Q: The site mixes oily side chains with charged ones, across helix, strand and loop. How can a nanobody cover the first kind without stranding the second away from water? The target is a DUF3883 domain-containing protein from an unclassified Mesorhizobium.

Target sequence: MDRDQKVGARGEEIVYRAELERVRLLGHGEPEKHVIWVSRTHPGADHDIRSIDKEGKPLWLEVKSTMGVDGRFEWPQREFEKALRERDQYILWRVYEAHTTHPIAKPFANPAGLLERCMLRVD

Starting nanobody: QVQLQESGGGLVQPGGSLRLSCAASGDIFNILAMGWYRQSPGKQRELVATIINTPPPDHVYSVKGRFTISRENAKNAWYLQMNSLKPEDTGVYYCHAKRLFRPDSWGQGTQVTVSS

The predicted pose of the binder on its target:
């Protein structure tokens, strides 16, 4: 497994564990039954992790990791199309310094909507 | 290392209101949830309200309808608005941050006393 694959897998693990804790905090019993690390078993999927919101509706999580603090990432068309379909139920997680002992993880809900708003506001 | 500092506590008459503030500084990243706990004399510390940290809209929970939690990202701060206060709300209120892969962070506590 090359360095980029290890950083990506580490970032997904970070987010998976964070989601387990979030679902536990929301009061849903058995968080491991609601939070599924899809990309580990189905690498062609259009999201990395499936989870649930406080009402039990599905959440679709995509993880973009980097070893440094550089914010650049790629958003393949299949994943972007999922973001457009799922809107507020699609969460983009950015994980910085993912290979270190002090990674930084930031979530962005409805990133497709955020992009549309920023583009309109800039123009 | 995250430092949490509460303010806004004090003495208030029944039926009154208080707004507690918590300011976070230091390594403020990776905060999964932020909230308020309270401890009444002779009792264990209990959850009052929490925000689970997501981009808008956040997942917000409060144990009592008279209490509302909110946050201000630009200041790295969160607040507890307490209305219609009762003597049973007397206690020490602690600001709390749940951090990924780290021990929880706690403020020192601020006293709220509801008395005639």

A: That depends on which side chains its binding loops, the CDRs, present. All structures and binding changes here are a model's predictions rather than observations. Numbering runs sequentially along each chain.

Q: What does mutating the binder's proline 55 to tryptophan do, in CDR2?

A: The starting design has no reliable placement on the target, so Pro55 has no assignable partners. The mutant scores below it and also fails to settle, leaving no contacts to explain why.

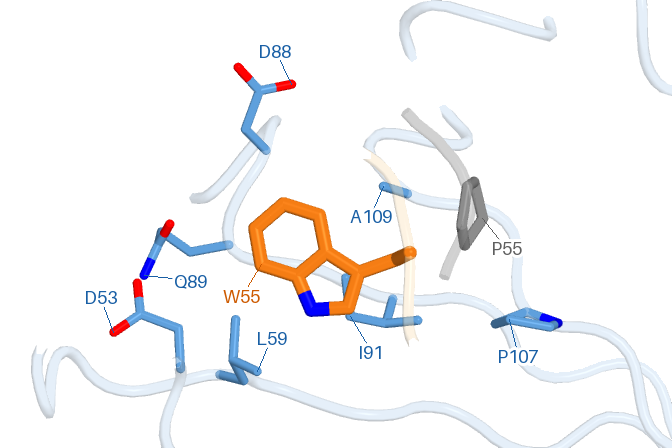
Proline 55 to tryptophan near target Leu59, Ile91 and Pro107, with the old side chain gray, the new one orange and target residues blue. Only one of the repeated predictions is pictured each time, with dashes for its possible hydrogen bonds; the discussion ignores those that don't recur across predictions.

Q: And leucine 100 to serine, in CDR3?

A: Leu100 likewise has no defined partners. This is a predicted loss, again with no settled complex to interpret, so the starting sequence remains the working design.

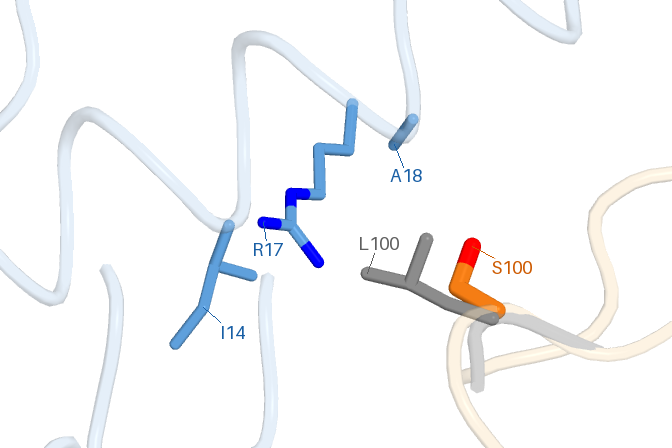
Leucine 100 to serine, with target Ile14, Arg17 and Ala18.

Q: What about threonine 54 to isoleucine in CDR2, with lysine 98 to arginine and phenylalanine 101 to leucine in CDR3?

A: None of the old residues has dependable contacts. Together the mutations are expected to enhance affinity greatly, and all three enter the working design. A defined complex appears: Ile54 rests against target Arg22 and Trp93, Arg98 forms a salt bridge with target Glu21, and Leu101 lies against target Ile14 and Pro103. Nonpolar packing and charge pairing plausibly cooperate, though this trial cannot divide the credit.

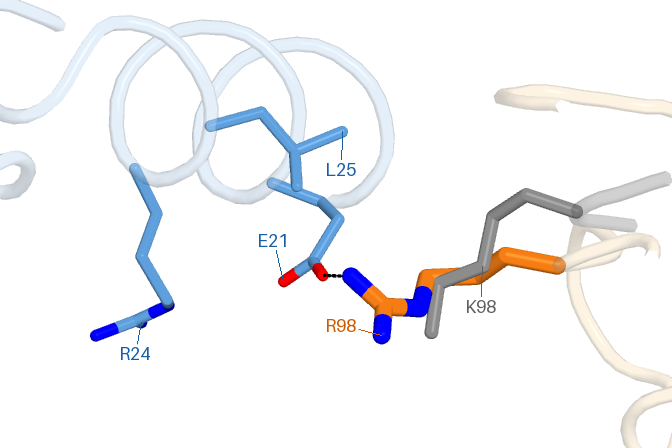
Lysine 98 to arginine, with target Glu21, Arg24 and Leu25.

Q: Suppose alanine 33 goes to valine, proline 56 to tyrosine and arginine 102 to isoleucine?

A: Ala33, in CDR1, grazes target Leu25, and Pro56 meets target Arg22, Asp53 and Leu59. Arg102 leans on target His102 and hydrogen-bonds to the Pro103 backbone. The variant scores far below the working design and has no clear placement. Tyrosine may reshape CDR2, and isoleucine's side chain cannot hydrogen-bond, but no mutation is isolated.

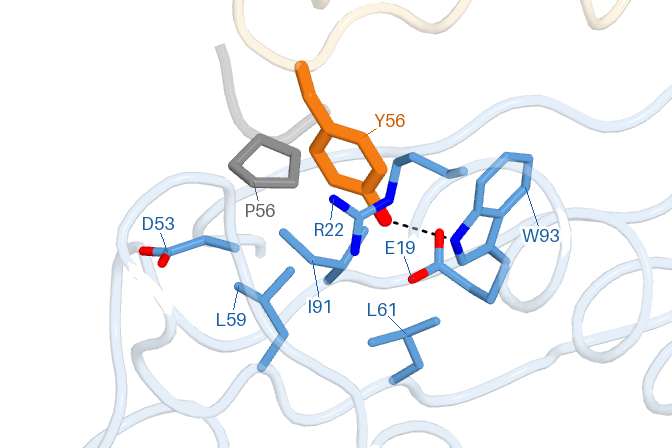
Proline 56 to tyrosine, with target Arg22, Asp53 and Leu59.

Q: Within CDR1, what of asparagine 30 to aspartate, leucine 32 to tyrosine and alanine 33 to isoleucine?

A: Asn30 hydrogen-bonds to the target backbone at Pro103 and Ala105, Leu32 touches target Glu21, and Ala33 skims target Leu25. The predicted loss is large, and the complex becomes uncertain. Aspartate lacks asparagine's hydrogen-bond donor, while the bulkier neighbors might crowd the helix.

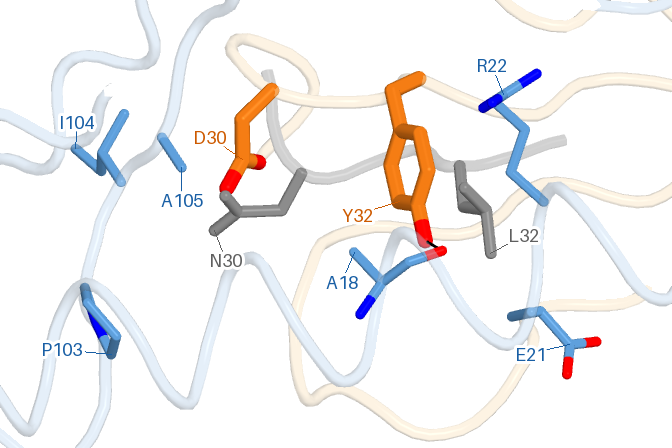
Leucine 32 to tyrosine and asparagine 30 to aspartate, with target Glu21, Pro103 and Ala105.

Q: How about isoleucine 52 to threonine, aspartate 58 to glutamate and leucine 100 to glutamate?

A: Ile52, in CDR2, covers target Arg22, Leu25 and Leu26. Asp58 brushes target Lys54, and Leu100 sits on target Ala18. The combination is expected to reduce affinity sharply, with no dependable fit. Putting polar groups on nonpolar patches is one likely cost.

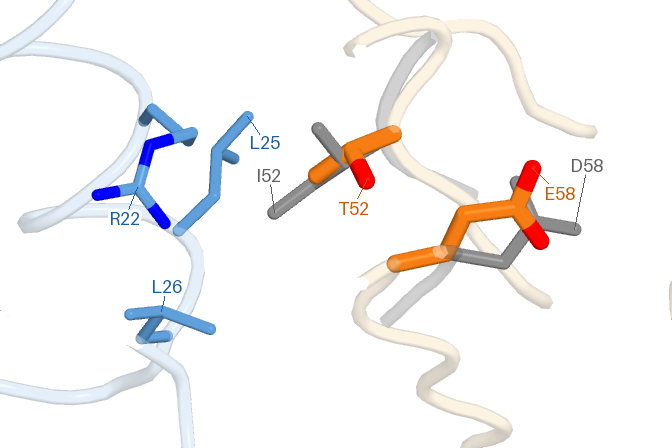
Isoleucine 52 to threonine and aspartate 58 to glutamate, overlaid on the earlier pose, with target Arg22, Leu25 and Leu26.

Q: What happens with isoleucine 54 to glycine alone?

A: Ile54 nestles against target Arg22 and Trp93. Removing its side chain brings a large predicted loss and leaves the binder unplaced. Glycine probably gives up that packing and may also loosen the loop.

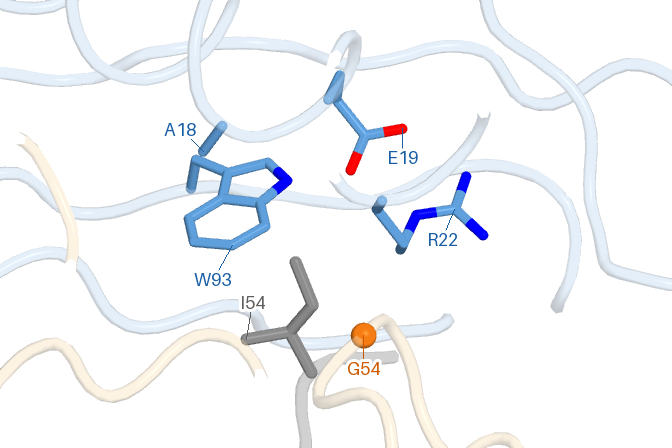
Isoleucine 54 to glycine, with target Ala18, Arg22 and Trp93.

Q: And leucine 32 to lysine, proline 55 to aspartate and arginine 98 to tyrosine?

A: Leu32 and Arg98 both meet target Glu21, the arginine through its salt bridge, while Pro55 lies on target Ile91 and Pro107. This set scores far below the working design, without a credible binding position. Lysine might have paired with Glu21, but Arg98's bridge is removed and aspartate brings charge to an oily patch.

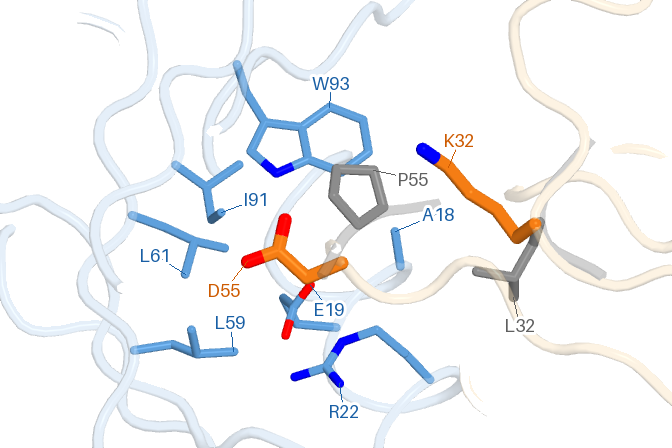
Proline 55 to aspartate and leucine 32 to lysine, overlaid on the earlier pose, with target Arg22, Leu59 and Ile91.

Q: What if leucine 32 and arginine 98 both go to glycine, and leucine 101 to arginine?

A: The first two contact target Glu21, and Leu101 covers target Ile14 and Pro103. Affinity is expected to drop steeply, and no firm arrangement emerges. Lost contacts along the helix, a charge on a nonpolar surface, or both could be responsible.

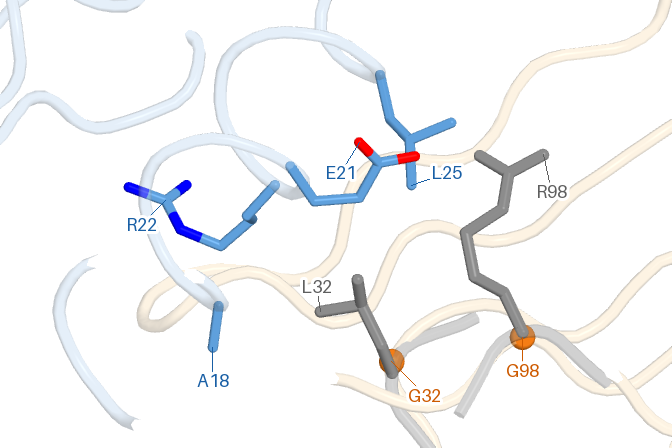
Arginine 98 to glycine and leucine 32 to glycine, overlaid on the earlier pose, with target Ala18, Glu21 and Leu25.

Q: How does histidine 59 to tyrosine fare, in CDR2?

A: His59 rests on target Leu26. The swap produces a large predicted loss, with the binder's position unresolved. The longer side chain may not fit, but that contact alone does not explain the size of the effect.

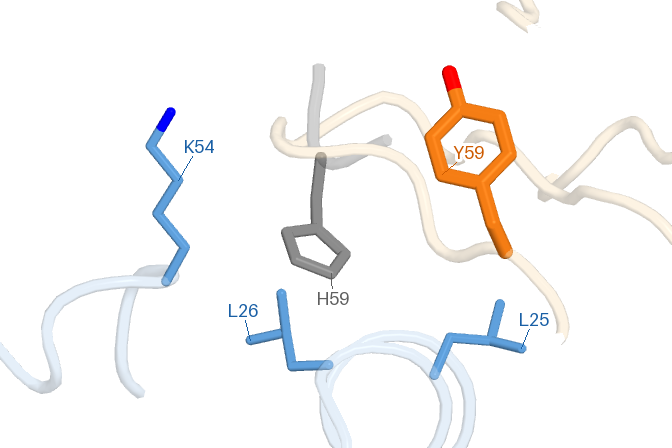
Histidine 59 to tyrosine, overlaid on the earlier pose, with target Leu25, Leu26 and Lys54.

Q: And leucine 100 to tryptophan?

A: Leu100 touches target Ala18. The mutant scores about level with the working design, so leucine stays. Trp100 keeps Ala18 and reaches target Trp93 and Ala105, while binder Leu32 picks up target Leu25 and binder His59 picks up target Lys54. There seems to be room for a large ring, but the added contacts bring no predicted gain.

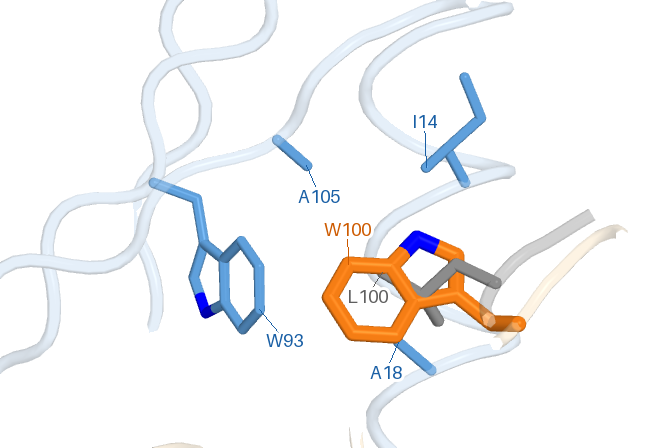
Leucine 100 to tryptophan, with target Ala18, Trp93 and Ala105.

Q: What about leucine 32 to phenylalanine, isoleucine 52 to threonine and leucine 100 to phenylalanine?

A: The old residues sit, respectively, on target Glu21, on the Arg22, Leu25 and Leu26 patch, and on Ala18. The variant scores far below the working design and finds no steady placement. Since position 100 tolerates tryptophan, suspicion falls more on 32 and 52.

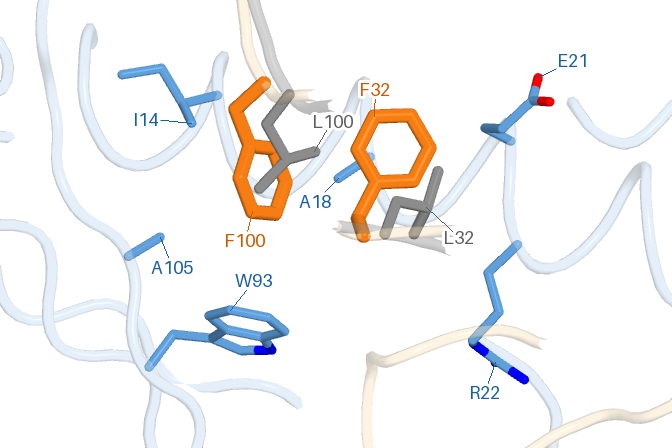
Leucine 100 to phenylalanine and leucine 32 to phenylalanine, with target Ala18, Glu21 and Trp93.

Q: What does returning isoleucine 54 to threonine do?

A: Ile54 has target Arg22 and Trp93 as partners. The reversal is expected to reduce affinity greatly, although a defined complex survives. Thr54 only grazes Arg22 and loses Trp93, and new hydrogen bonds from binder Arg102 to target His102 and the Thr101 backbone do not compensate. This isolates isoleucine's contribution, which probably comes from its larger, wholly nonpolar side chain.

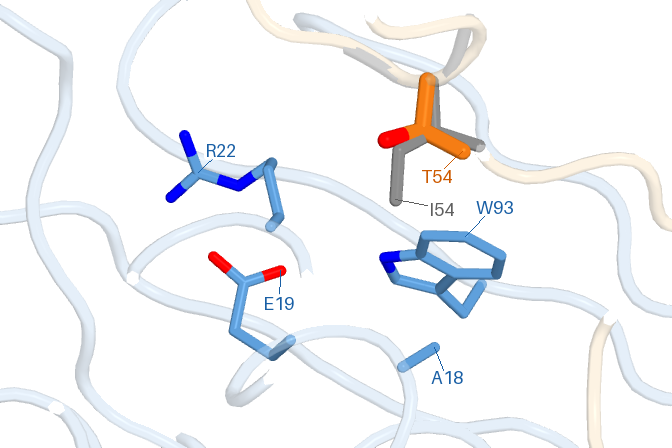
Isoleucine 54 to threonine, with target Ala18, Arg22 and Trp93.

Q: And phenylalanine 29 to leucine, isoleucine 52 to glycine and isoleucine 54 to aspartate?

A: Phe29, in CDR1, lies against target Ile104 and Lys106, while the isoleucines cover target Arg22, Leu25, Leu26 and Trp93. A large predicted loss follows, with no trustworthy complex. Aspartate could in principle pair with Arg22, but results at 54 suggest that nonpolar packing matters there. The other mutations may add to the cost.

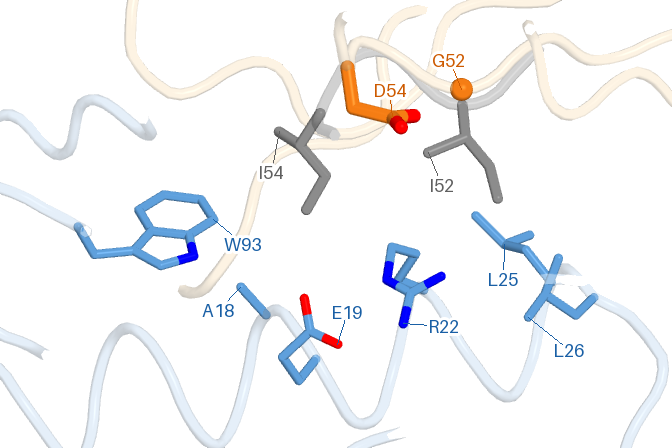
Isoleucine 54 to aspartate and isoleucine 52 to glycine, overlaid on the earlier pose, with target Arg22, Leu25 and Trp93.

Q: What comes of asparagine 30 to arginine?

A: Asn30 hydrogen-bonds to the backbone of target Pro103 and Ala105. The mutant scores far below the working design and lacks a settled fit. A short amide can both donate and accept hydrogen bonds, a geometry that long, charged arginine probably cannot reproduce.

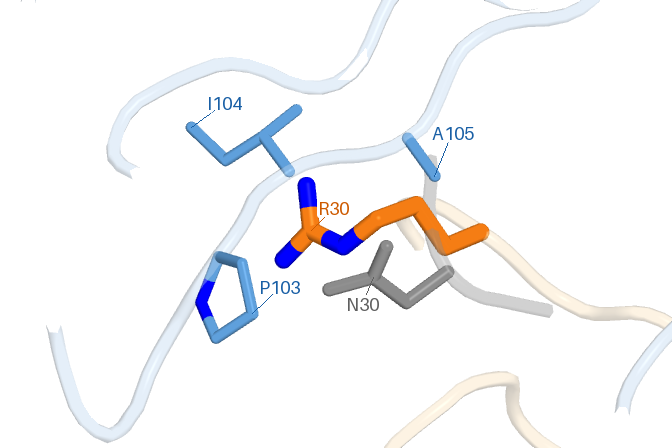
Asparagine 30 to arginine, with target Pro103, Ile104 and Ala105.

Q: Suppose leucine 32 goes to isoleucine, isoleucine 52 to histidine and leucine 101 to aspartate?

A: Leu32 meets target Glu21, Ile52 the patch around target Leu25, and Leu101 target Ile14 and Pro103. These mutations are expected to reduce affinity heavily, and the binder's placement becomes doubtful. Polar replacements at 52 and 101 are plausible causes, though neither is tested alone.

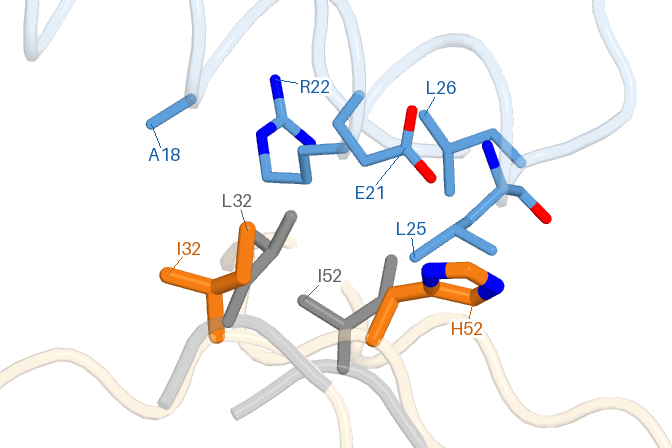
Isoleucine 52 to histidine and leucine 32 to isoleucine, overlaid on the earlier pose, with target Glu21, Arg22 and Leu25.

Q: How about asparagine 30 to valine, leucine 32 to phenylalanine and arginine 102 to tyrosine?

A: Asn30 and Arg102 both hydrogen-bond to the target backbone around Pro103, and Leu32 touches target Glu21. The result is a large predicted loss with no convincing arrangement. Valine cannot replace the amide's bonds, and either aromatic ring might fit poorly.

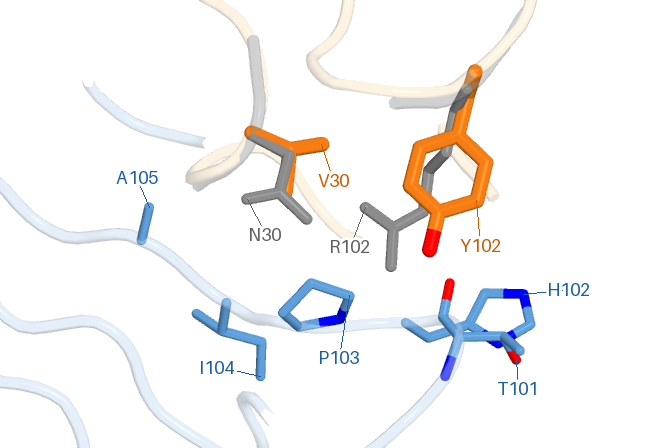
Arginine 102 to tyrosine and asparagine 30 to valine, with target His102, Pro103 and Ala105.

Q: And phenylalanine 29 to serine?

A: Phe29 leans on target Ile104 and Lys106. The mutant scores above the working design and replaces it. Ser29 makes no lasting target contact, but binder Ile54 now also reaches target Ala18, and binder Asp58 forms a salt bridge with target Lys54. Removing the ring may let the other loops seat better.

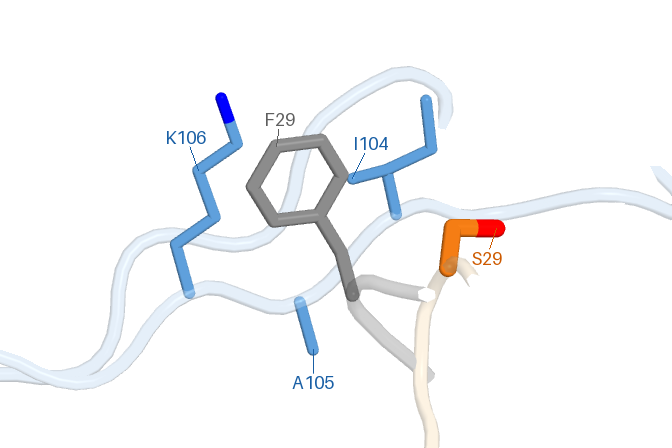
Phenylalanine 29 to serine, with target Ile104, Ala105 and Lys106.

Q: Which design comes out best overall?

A: The one carrying Ser29, Ile54, Arg98 and Leu101. It scores far above the start, with moderate confidence in its predicted interface.

Final sequence: QVQLQESGGGLVQPGGSLRLSCAASGDISNILAMGWYRQSPGKQRELVATIINIPPPDHVYSVKGRFTISRENAKNAWYLQMNSLKPEDTGVYYCHARRLLRPDSWGQGTQVTVSS

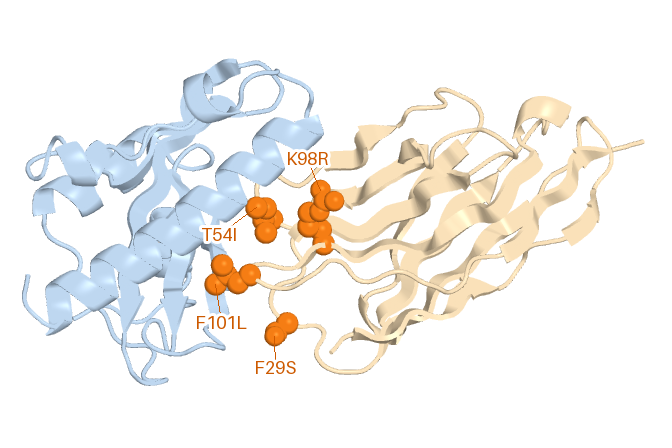
The final complex, with the target pale blue, the binder pale orange and side chains that differ from the start as orange spheres.

Q: What does this target want from a binder?

A: The predictions favor a nonpolar CDR2 surface. The best evidence is for Ile54, against target Ala18, Arg22 and Trp93. Beside it, Ile52 covers target Leu25 and Leu26, and Pro55 and Pro56 reach target Ile91 and Leu59. Binder Leu32, Leu100 and Leu101 extend the packing over target Ile14, Ala18, Glu21 and Pro103.

The favored polar contacts are Asn30's amide to the target backbone, Arg98 to target Glu21 despite the like-charged Arg24 nearby, and Asp58 to target Lys54. At binder position 29, small serine is preferred to phenylalanine.

The predictions argue against shrinking Ile54 or making it polar, and against arginine at 30 or tyrosine at 59. Polar or charged residues at 52, 55, 100 and 101 also look unfavorable, though that evidence comes mostly from combined mutations. Extra contact alone, as with tryptophan at 100, does not guarantee a predicted gain.